An aspartate surrounded by aromatic and aliphatic side chains marks this site on the core-binding (CB) domain-containing protein from Mycobacterium. Our structures and outcomes are all predictions, with no measured affinity behind them.

The target: MTVRVQRVDEGYRLGGDWEGLDSANAFLTHLAGRGFSAATVRAYAFDVANLARFLTERDVTLSEVQAPLVFDWIDWQGYAAPVGPSRAQLQPRR

The starting minibinder: SEAERFAERADRRSERRLDEAEREDEEGLRRALGESPELARLYRKLLKAVLALRIVRDIAQIARLAGEVPNPRVKKLMGDMAARARRIARL

Here is the predicted structure of the unmutated complex.
Amino acid sequence: MTVRVQRVDEGYRLGGDWEGLDSANAFLTHLAGRGFSAATVRAYAFDVANLARFLTERDVTLSEVQAPLVFDWIDWQGYAAPVGPSRAQLQPRR
Amino acid sequence: SEAERFAERADRRSERRLDEAEREDEEGLRRALGESPELARLYRKLLKAVLALRIVRDIAQIARLAGEVPNPRVKKLMGDMAARARRIARL
């Protein structure tokens, strides 16, 4: 079971089996209601779906997320190593 | 250079992302959303996470364009952007 981005009449939502699903869909509904373009809402939906997969892998609920974990999430995606020592906390786990 | 041009644009994008995160405080969101305080807090948490991620994606692209040793200006811009991403995550 995975979190999926679904096109709906009024934008995009997440489907699947995730504890944060209702909160994520409220977020996407709010973005659409504020007049963000469909492409923008879609981009957010994919980012949140990706976050959901990360949190599920780490067994962390959405309410438990704090700033250090956000940087762990970014590292998990496999981006290139940062330039300079100020980015050490963004290093991916091994 | 290409790295400098991209870094300058990305730096301005990161300023706009920080401004957006600061404007979306919990009280303003509660008023605008008509939602419970809990849902407003979770909304803000999701917004901050995505905005910070987008800044770091730009930093990674700058690093790819600049190579192993970016010039001092590019390095400064990357540092400023990283500081903004950390600030967003703490809001």

That aspartate is the target's D47, and the binder lays its third helix across it. Each mutant is built from, and compared with, the best design so far, which we call the reference. Substitutions always belong to the binder.

## Position 42

Is L42→N an upgrade? Yes, a large predicted upgrade. The leucine, on helix 3, rests against the target's S23, L62 and S63. Asparagine stays against S23 and L62 and adds a hydrogen bond to S23, so an amide probably suits this partly polar spot better. The binder's A49 also reaches the target's W73, and its R54 bonds to the target's A43 backbone. This mutant becomes the reference.

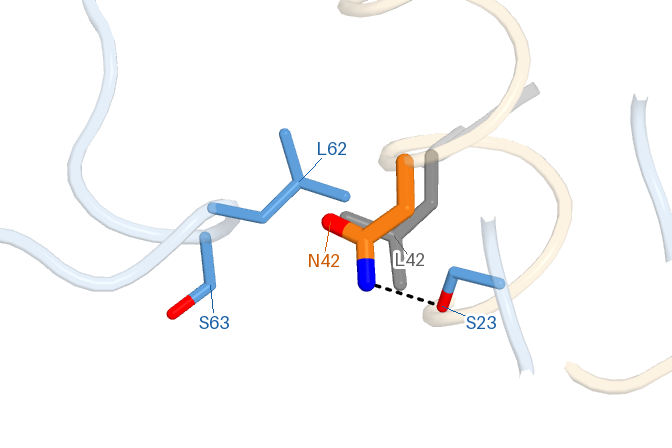
L42→N beside the target's S23, L62 and S63, with the old side chain gray, the new one orange and target residues blue. In every panel, a dashed line is a polar contact in that particular model; the text goes by what most predictions agree on, which may be fewer bonds.

## Position 82

What happens if we introduce A82→S? Predicted binding stays put. Neither alanine nor serine keeps a steady hold on the target from this helix 4 position, so the added hydroxyl seems to have little to do. We keep the reference.

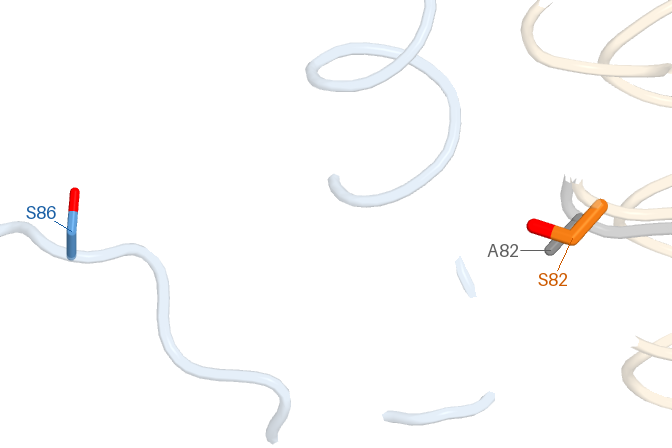
A82→S with the target's S86.

## Position 60

True or false: A60→I strengthens binding? False; modelled binding gets weaker. The alanine, on helix 3, nestles against the target's Y79, while isoleucine makes no lasting contact. There may be too little room for a branched side chain, even a hydrophobic one. Alanine stays.

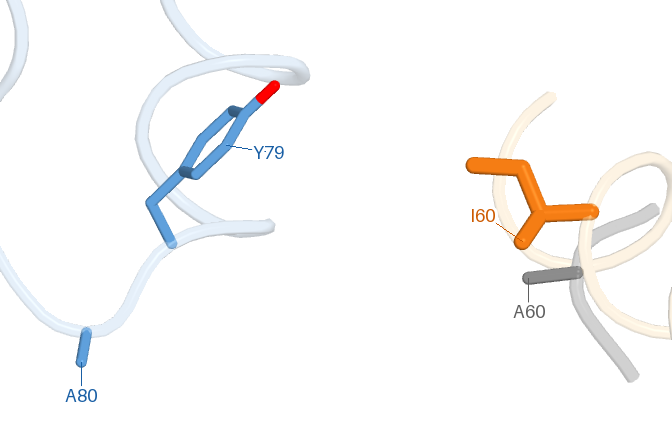
A60→I near the target's Y79 and A80.

## Positions 17, 46 and 53

Does R17→F/L46→M/L53→F improve binding, or is it a liability? It is a predicted liability. On helix 1, position 17 loses its faint contact with the target's Y44. On helix 3, methionine gives up the target's V48 for S23 and A24, and F53 exchanges the target's I74 for Q77. The binder's R54 and R57 also lose hydrogen bonds. We cannot apportion the blame, and none of the three is kept.

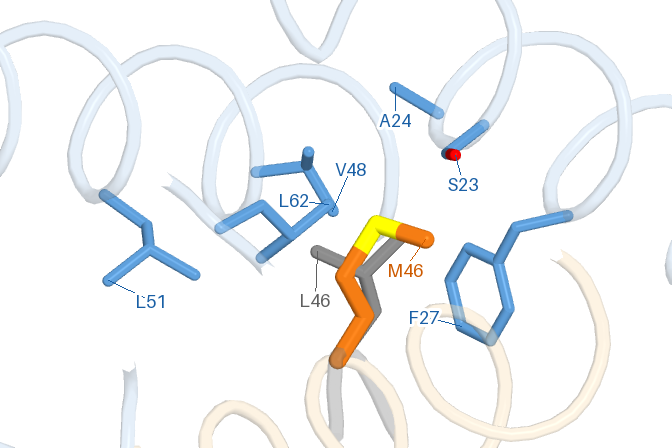
L46→M among the target's S23, A24, F27, V48, L51 and L62.

## Positions 20, 49 and 53

Does E20→G/A49→G/L53→A reduce affinity? Yes, computed affinity falls sharply. The binder's L53 spans the target's D47, W73, I74 and Y79, but alanine reaches only W73. G49 merely grazes the target's V70 and W73, and G20 loses a light touch on its F36 and Y44. The binder shifts, and its R57 lets go of the target's Y79. Lost hydrophobic bulk and helix-loosening glycines could both contribute. The reference stands.

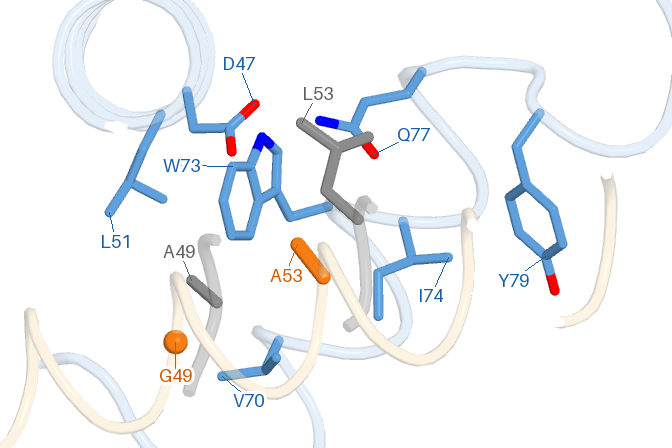
L53→A and A49→G facing the target's D47, V70, W73, I74 and Y79.

## Positions 33, 50 and 53

Does L33→T/V50→I/L53→F help or harm? It harms predicted binding. Threonine on helix 2 loses the leucine's contact with the target's H30. I50 adds the target's F27 and V48, while F53 trades the target's D47 for Q77, and the binder's A49 comes away from the target's V70 and W73. Larger side chains may be propping helix 3 away, though no single cause is isolated. We discard the set.

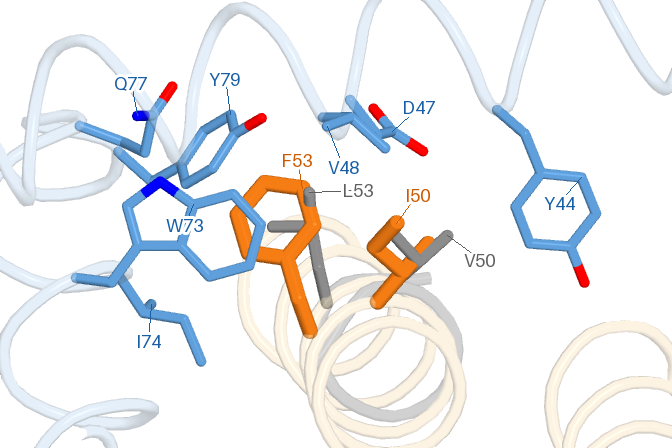
L53→F and V50→I with the target's Y44, D47, V48, W73, I74, Q77 and Y79.

## Positions 42, 45 and 82

Is N42→F/K45→L/A82→S an upgrade? No, a severe predicted downgrade, with no reliable placement of the binder. In the reference, N42 hydrogen-bonds to the target's S23, and K45 to the backbone of the target's S63 and V65. Neither hydrophobic replacement can make such side-chain bonds. Since A82→S is neutral alone, suspicion falls on the other two. Nothing carries forward.

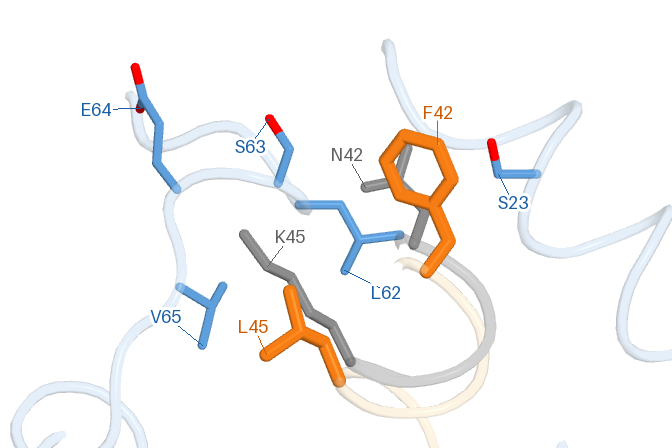
K45→L and N42→F by the target's S23, L62, S63, E64 and V65.

## Position 53

Suppose we introduce L53→D: what happens? Predicted binding drops steeply, and the complex has no dependable arrangement. The leucine lies against the target's D47, W73, I74 and Y79. Aspartate would bring a negative charge into mostly hydrophobic surroundings and close to another acid, a plausible cost in this reference. Leucine stays.

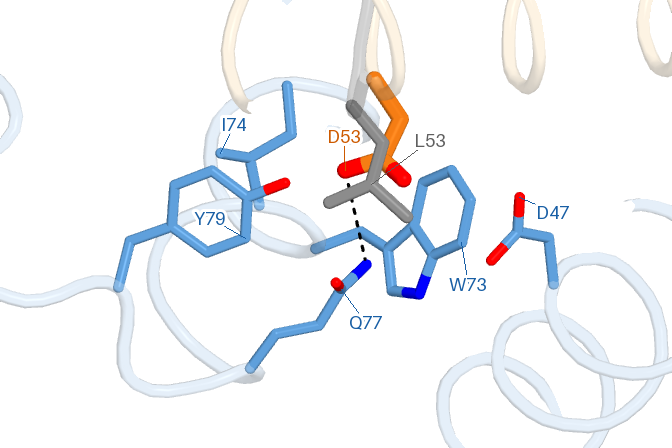
L53→D amid the target's D47, W73, I74, Q77 and Y79.

## Position 29

True or false: L29→N strengthens binding? False; computed binding is essentially unchanged. This helix 2 leucine only brushes the target's H30, so presumably little goes when asparagine lets go. The binder's R31 gains a hydrogen bond to that histidine, while its R54 loses one to the target's A43 backbone. The reference is unchanged.

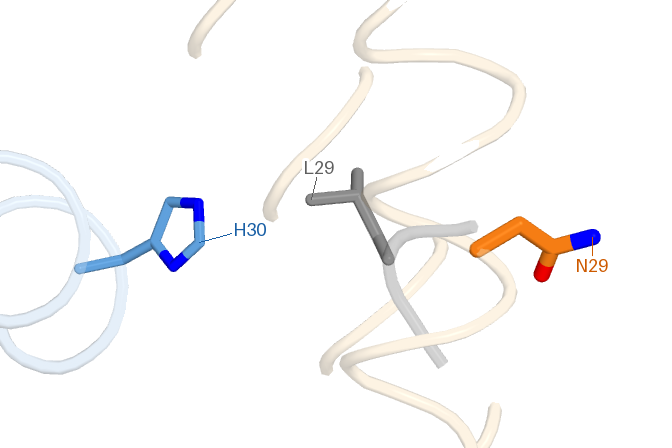
L29→N near the target's H30.

## Position 49

Is A49→K an improvement or a liability? A serious liability in the prediction, which finds no convincing way to seat the binder. The alanine sits against the target's V70 and W73. A long, charged lysine probably has neither room nor an easy way to satisfy its charge there. We retain alanine.

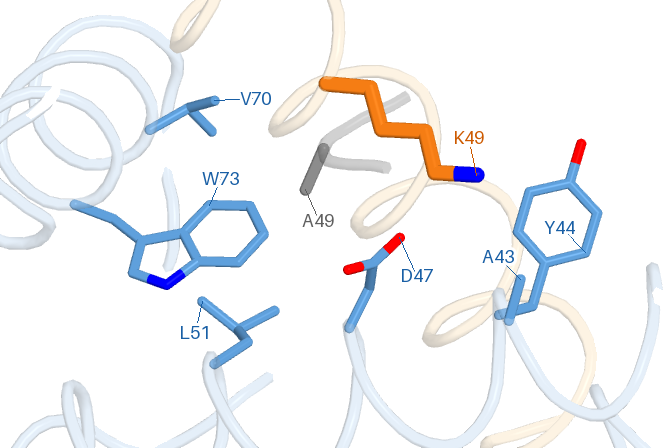
A49→K laid onto the earlier design's pose, with the target's D47, L51, V70 and W73.

## Positions 33, 43 and 46

Does L33→Y/Y43→N/L46→R reduce affinity? Yes, expected affinity decreases greatly, and the binder's position becomes uncertain. In the reference, L33 and Y43 meet the target's H30, Y43 also meets its F27, and L46 lies among its F27, V48 and L62. Burying arginine in that hydrophobic cluster looks costly, but the other substitutions may share the responsibility. All three are dropped.

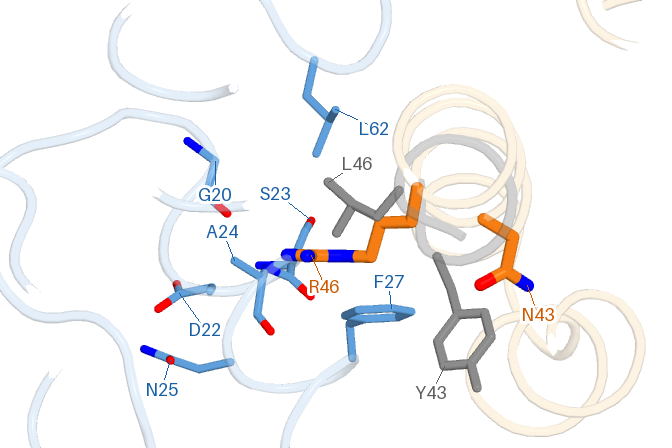
L46→R and Y43→N laid onto the earlier design's pose, near the target's S23, A24, F27 and L62.

## Position 47

Plainly, does L47→E help or harm? It harms modelled binding. Like the leucine, glutamate touches the target's F27, and it even adds a salt bridge to the target's R34. Why the loss, then? The contacts alone don't explain it; perhaps stripping water from a carboxylate beside an aromatic ring costs more than the bridge repays. Leucine remains.

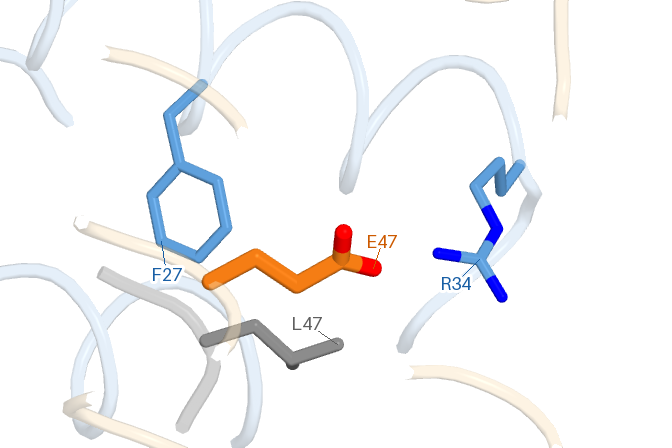
L47→E with the target's F27 and R34.

## Position 60 again

Is A60→E an upgrade? No, a large predicted downgrade, leaving no trustworthy bound arrangement. Glutamate replaces the small methyl group lying against the target's Y79. Together with the isoleucine result, this suggests a tight space, with charge perhaps an added penalty. We keep alanine.

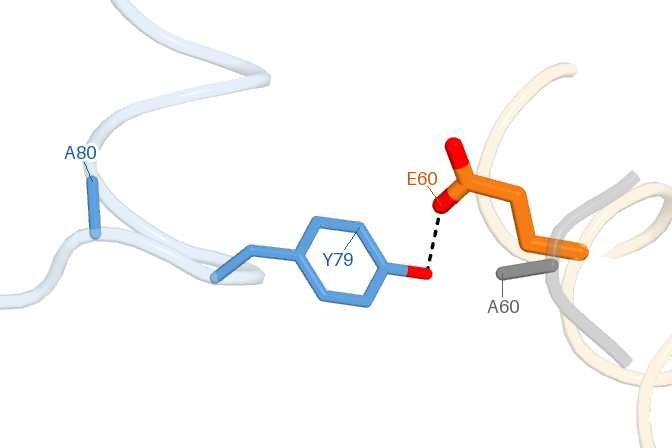
A60→E beside the target's Y79 and A80.

## Position 63

And if we introduce A63→L? Predicted binding holds steady. Alanine, farther along helix 3, has no consistent target contact, and leucine just skims the target's loop at A80, A81 and P82. The binder's V56 and I59 pick up the target's Y79 and A81, respectively, but these contacts seem to add little. The reference stands.

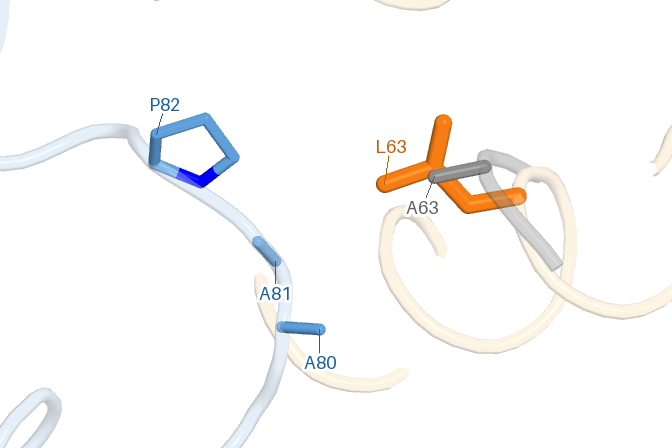
A63→L by the target's A80, A81 and P82.

## Position 43

True or false: Y43→V strengthens binding? True, predicted binding improves. Tyrosine leans on the target's F27 and H30; valine keeps F27 and takes up A26 instead. The binder's R17, E20 and E24 gain polar contacts with the target's Y44, R34 and H30, respectively, although its N42 and R57 lose hydrogen bonds. Removing the ring may let the binder's first helix and adjoining loop settle closer. This mutant is the new reference.

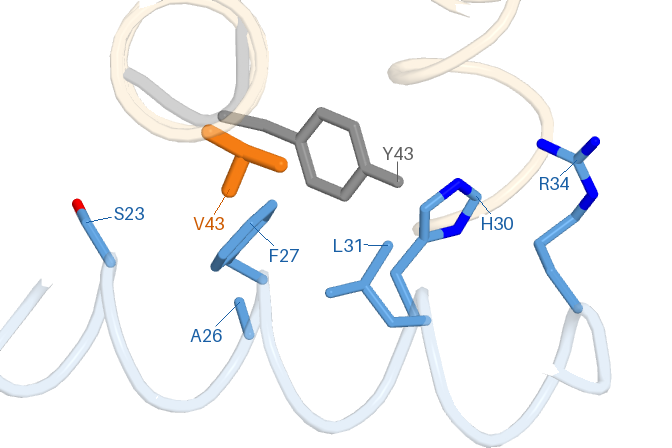
Y43→V with the target's A26, F27, H30 and R34.

## Positions 47, 50 and 54

Does L47→W/V50→W/R54→F improve binding, or is it a liability? It is a major predicted liability. Both tryptophans touch more of the target, W47 reaching its H30, L31, R34 and F36, and W50 its D47 and V48. But F54 forfeits arginine's salt bridge to the target's D47 and hydrogen bond to its A43 backbone. Crowding and an acid deprived of a partner may outweigh the added surface. We keep none of them.

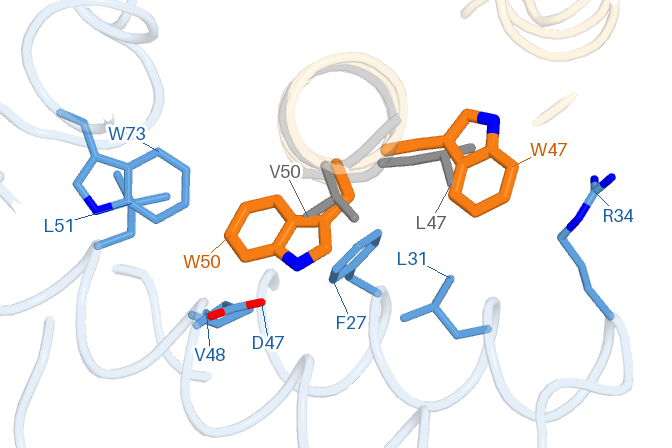
V50→W and L47→W facing the target's F27, L31, R34, D47 and V48.

## Positions 24, 35 and 52

Does E24→F/E35→I/A52→I reduce affinity? No, computed affinity increases. In a binder loop, F24 rests against the target's H30, giving up glutamate's hydrogen bond there and its salt bridge to the target's R34. I35, in another loop, newly grazes the target's A26. On helix 3, A52 hardly reaches the target's I74, whereas isoleucine meets its V70 and F71. Better hydrophobic coverage may explain the gain, but no one substitution can claim it. All three enter the reference.

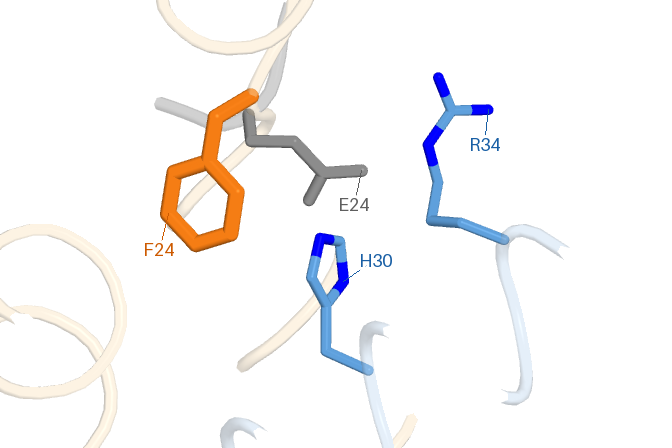
E24→F beside the target's H30 and R34.

## Positions 53, 64 and 86

Does L53→D/R64→F/R86→I help or harm? Neither, really, by prediction. D53 sits close to the like-charged D47 of the target, but keeps the leucine's contacts with W73 and I74 and hydrogen-bonds to the target's Q77 and Y79. Position 64 has no steady contact either way, and I86 loses arginine's contact with the target's V83. The new bonds may offset the repulsion, so the earlier cost of L53→D appears to depend on the surrounding sequence. The reference stays.

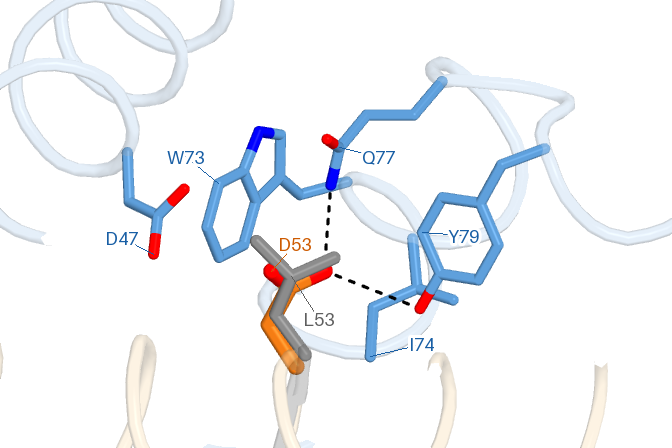
L53→D with the target's D47, W73, I74, Q77 and Y79.

## What does this target want?

The best design carries E24→F/E35→I/L42→N/Y43→V/A52→I. It is predicted to bind far better than the start, with a confidently modelled interface.

Its sequence: SEAERFAERADRRSERRLDEAERFDEEGLRRALGISPELARNVRKLLKAVLILRIVRDIAQIARLAGEVPNPRVKKLMGDMAARARRIARL

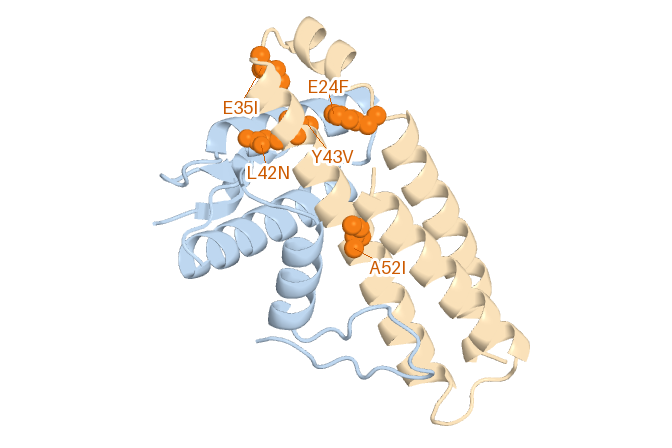
The final complex, with the target pale blue, the binder pale orange and side chains that differ from the start as orange spheres.

The predictions favor a helix 3 with a hydrophobic face of moderate bulk. The binder's V43, L46, L47 and V50 cover the target's F27 and its neighbors, while I52, L53 and V56 cover the patch formed by the target's V70, F71, W73 and I74. Binder positions 49 and 60 do best with alanine.

They also favor polar partners around that face: the binder's N42 by the target's S23, K45 by the backbone around the target's S63, and R54 and R57 paired with the target's D47. Outside helix 3, the binder's R17 and E20 engage the target's Y44 and R34, and its F24 lies against the target's H30, though their separate contributions are untested.

What should we avoid? The predictions disfavor charge at binder positions 47, 49 and 60, and probably 46, along with combinations that crowd the hydrophobic face with aromatics or strip its polar partners. Leucine is the safer choice at 53, where aspartate is tolerated in only one setting. The substitutions tried at 29, 63 and 82 make little difference, and added contacts alone are no promise of better predicted binding.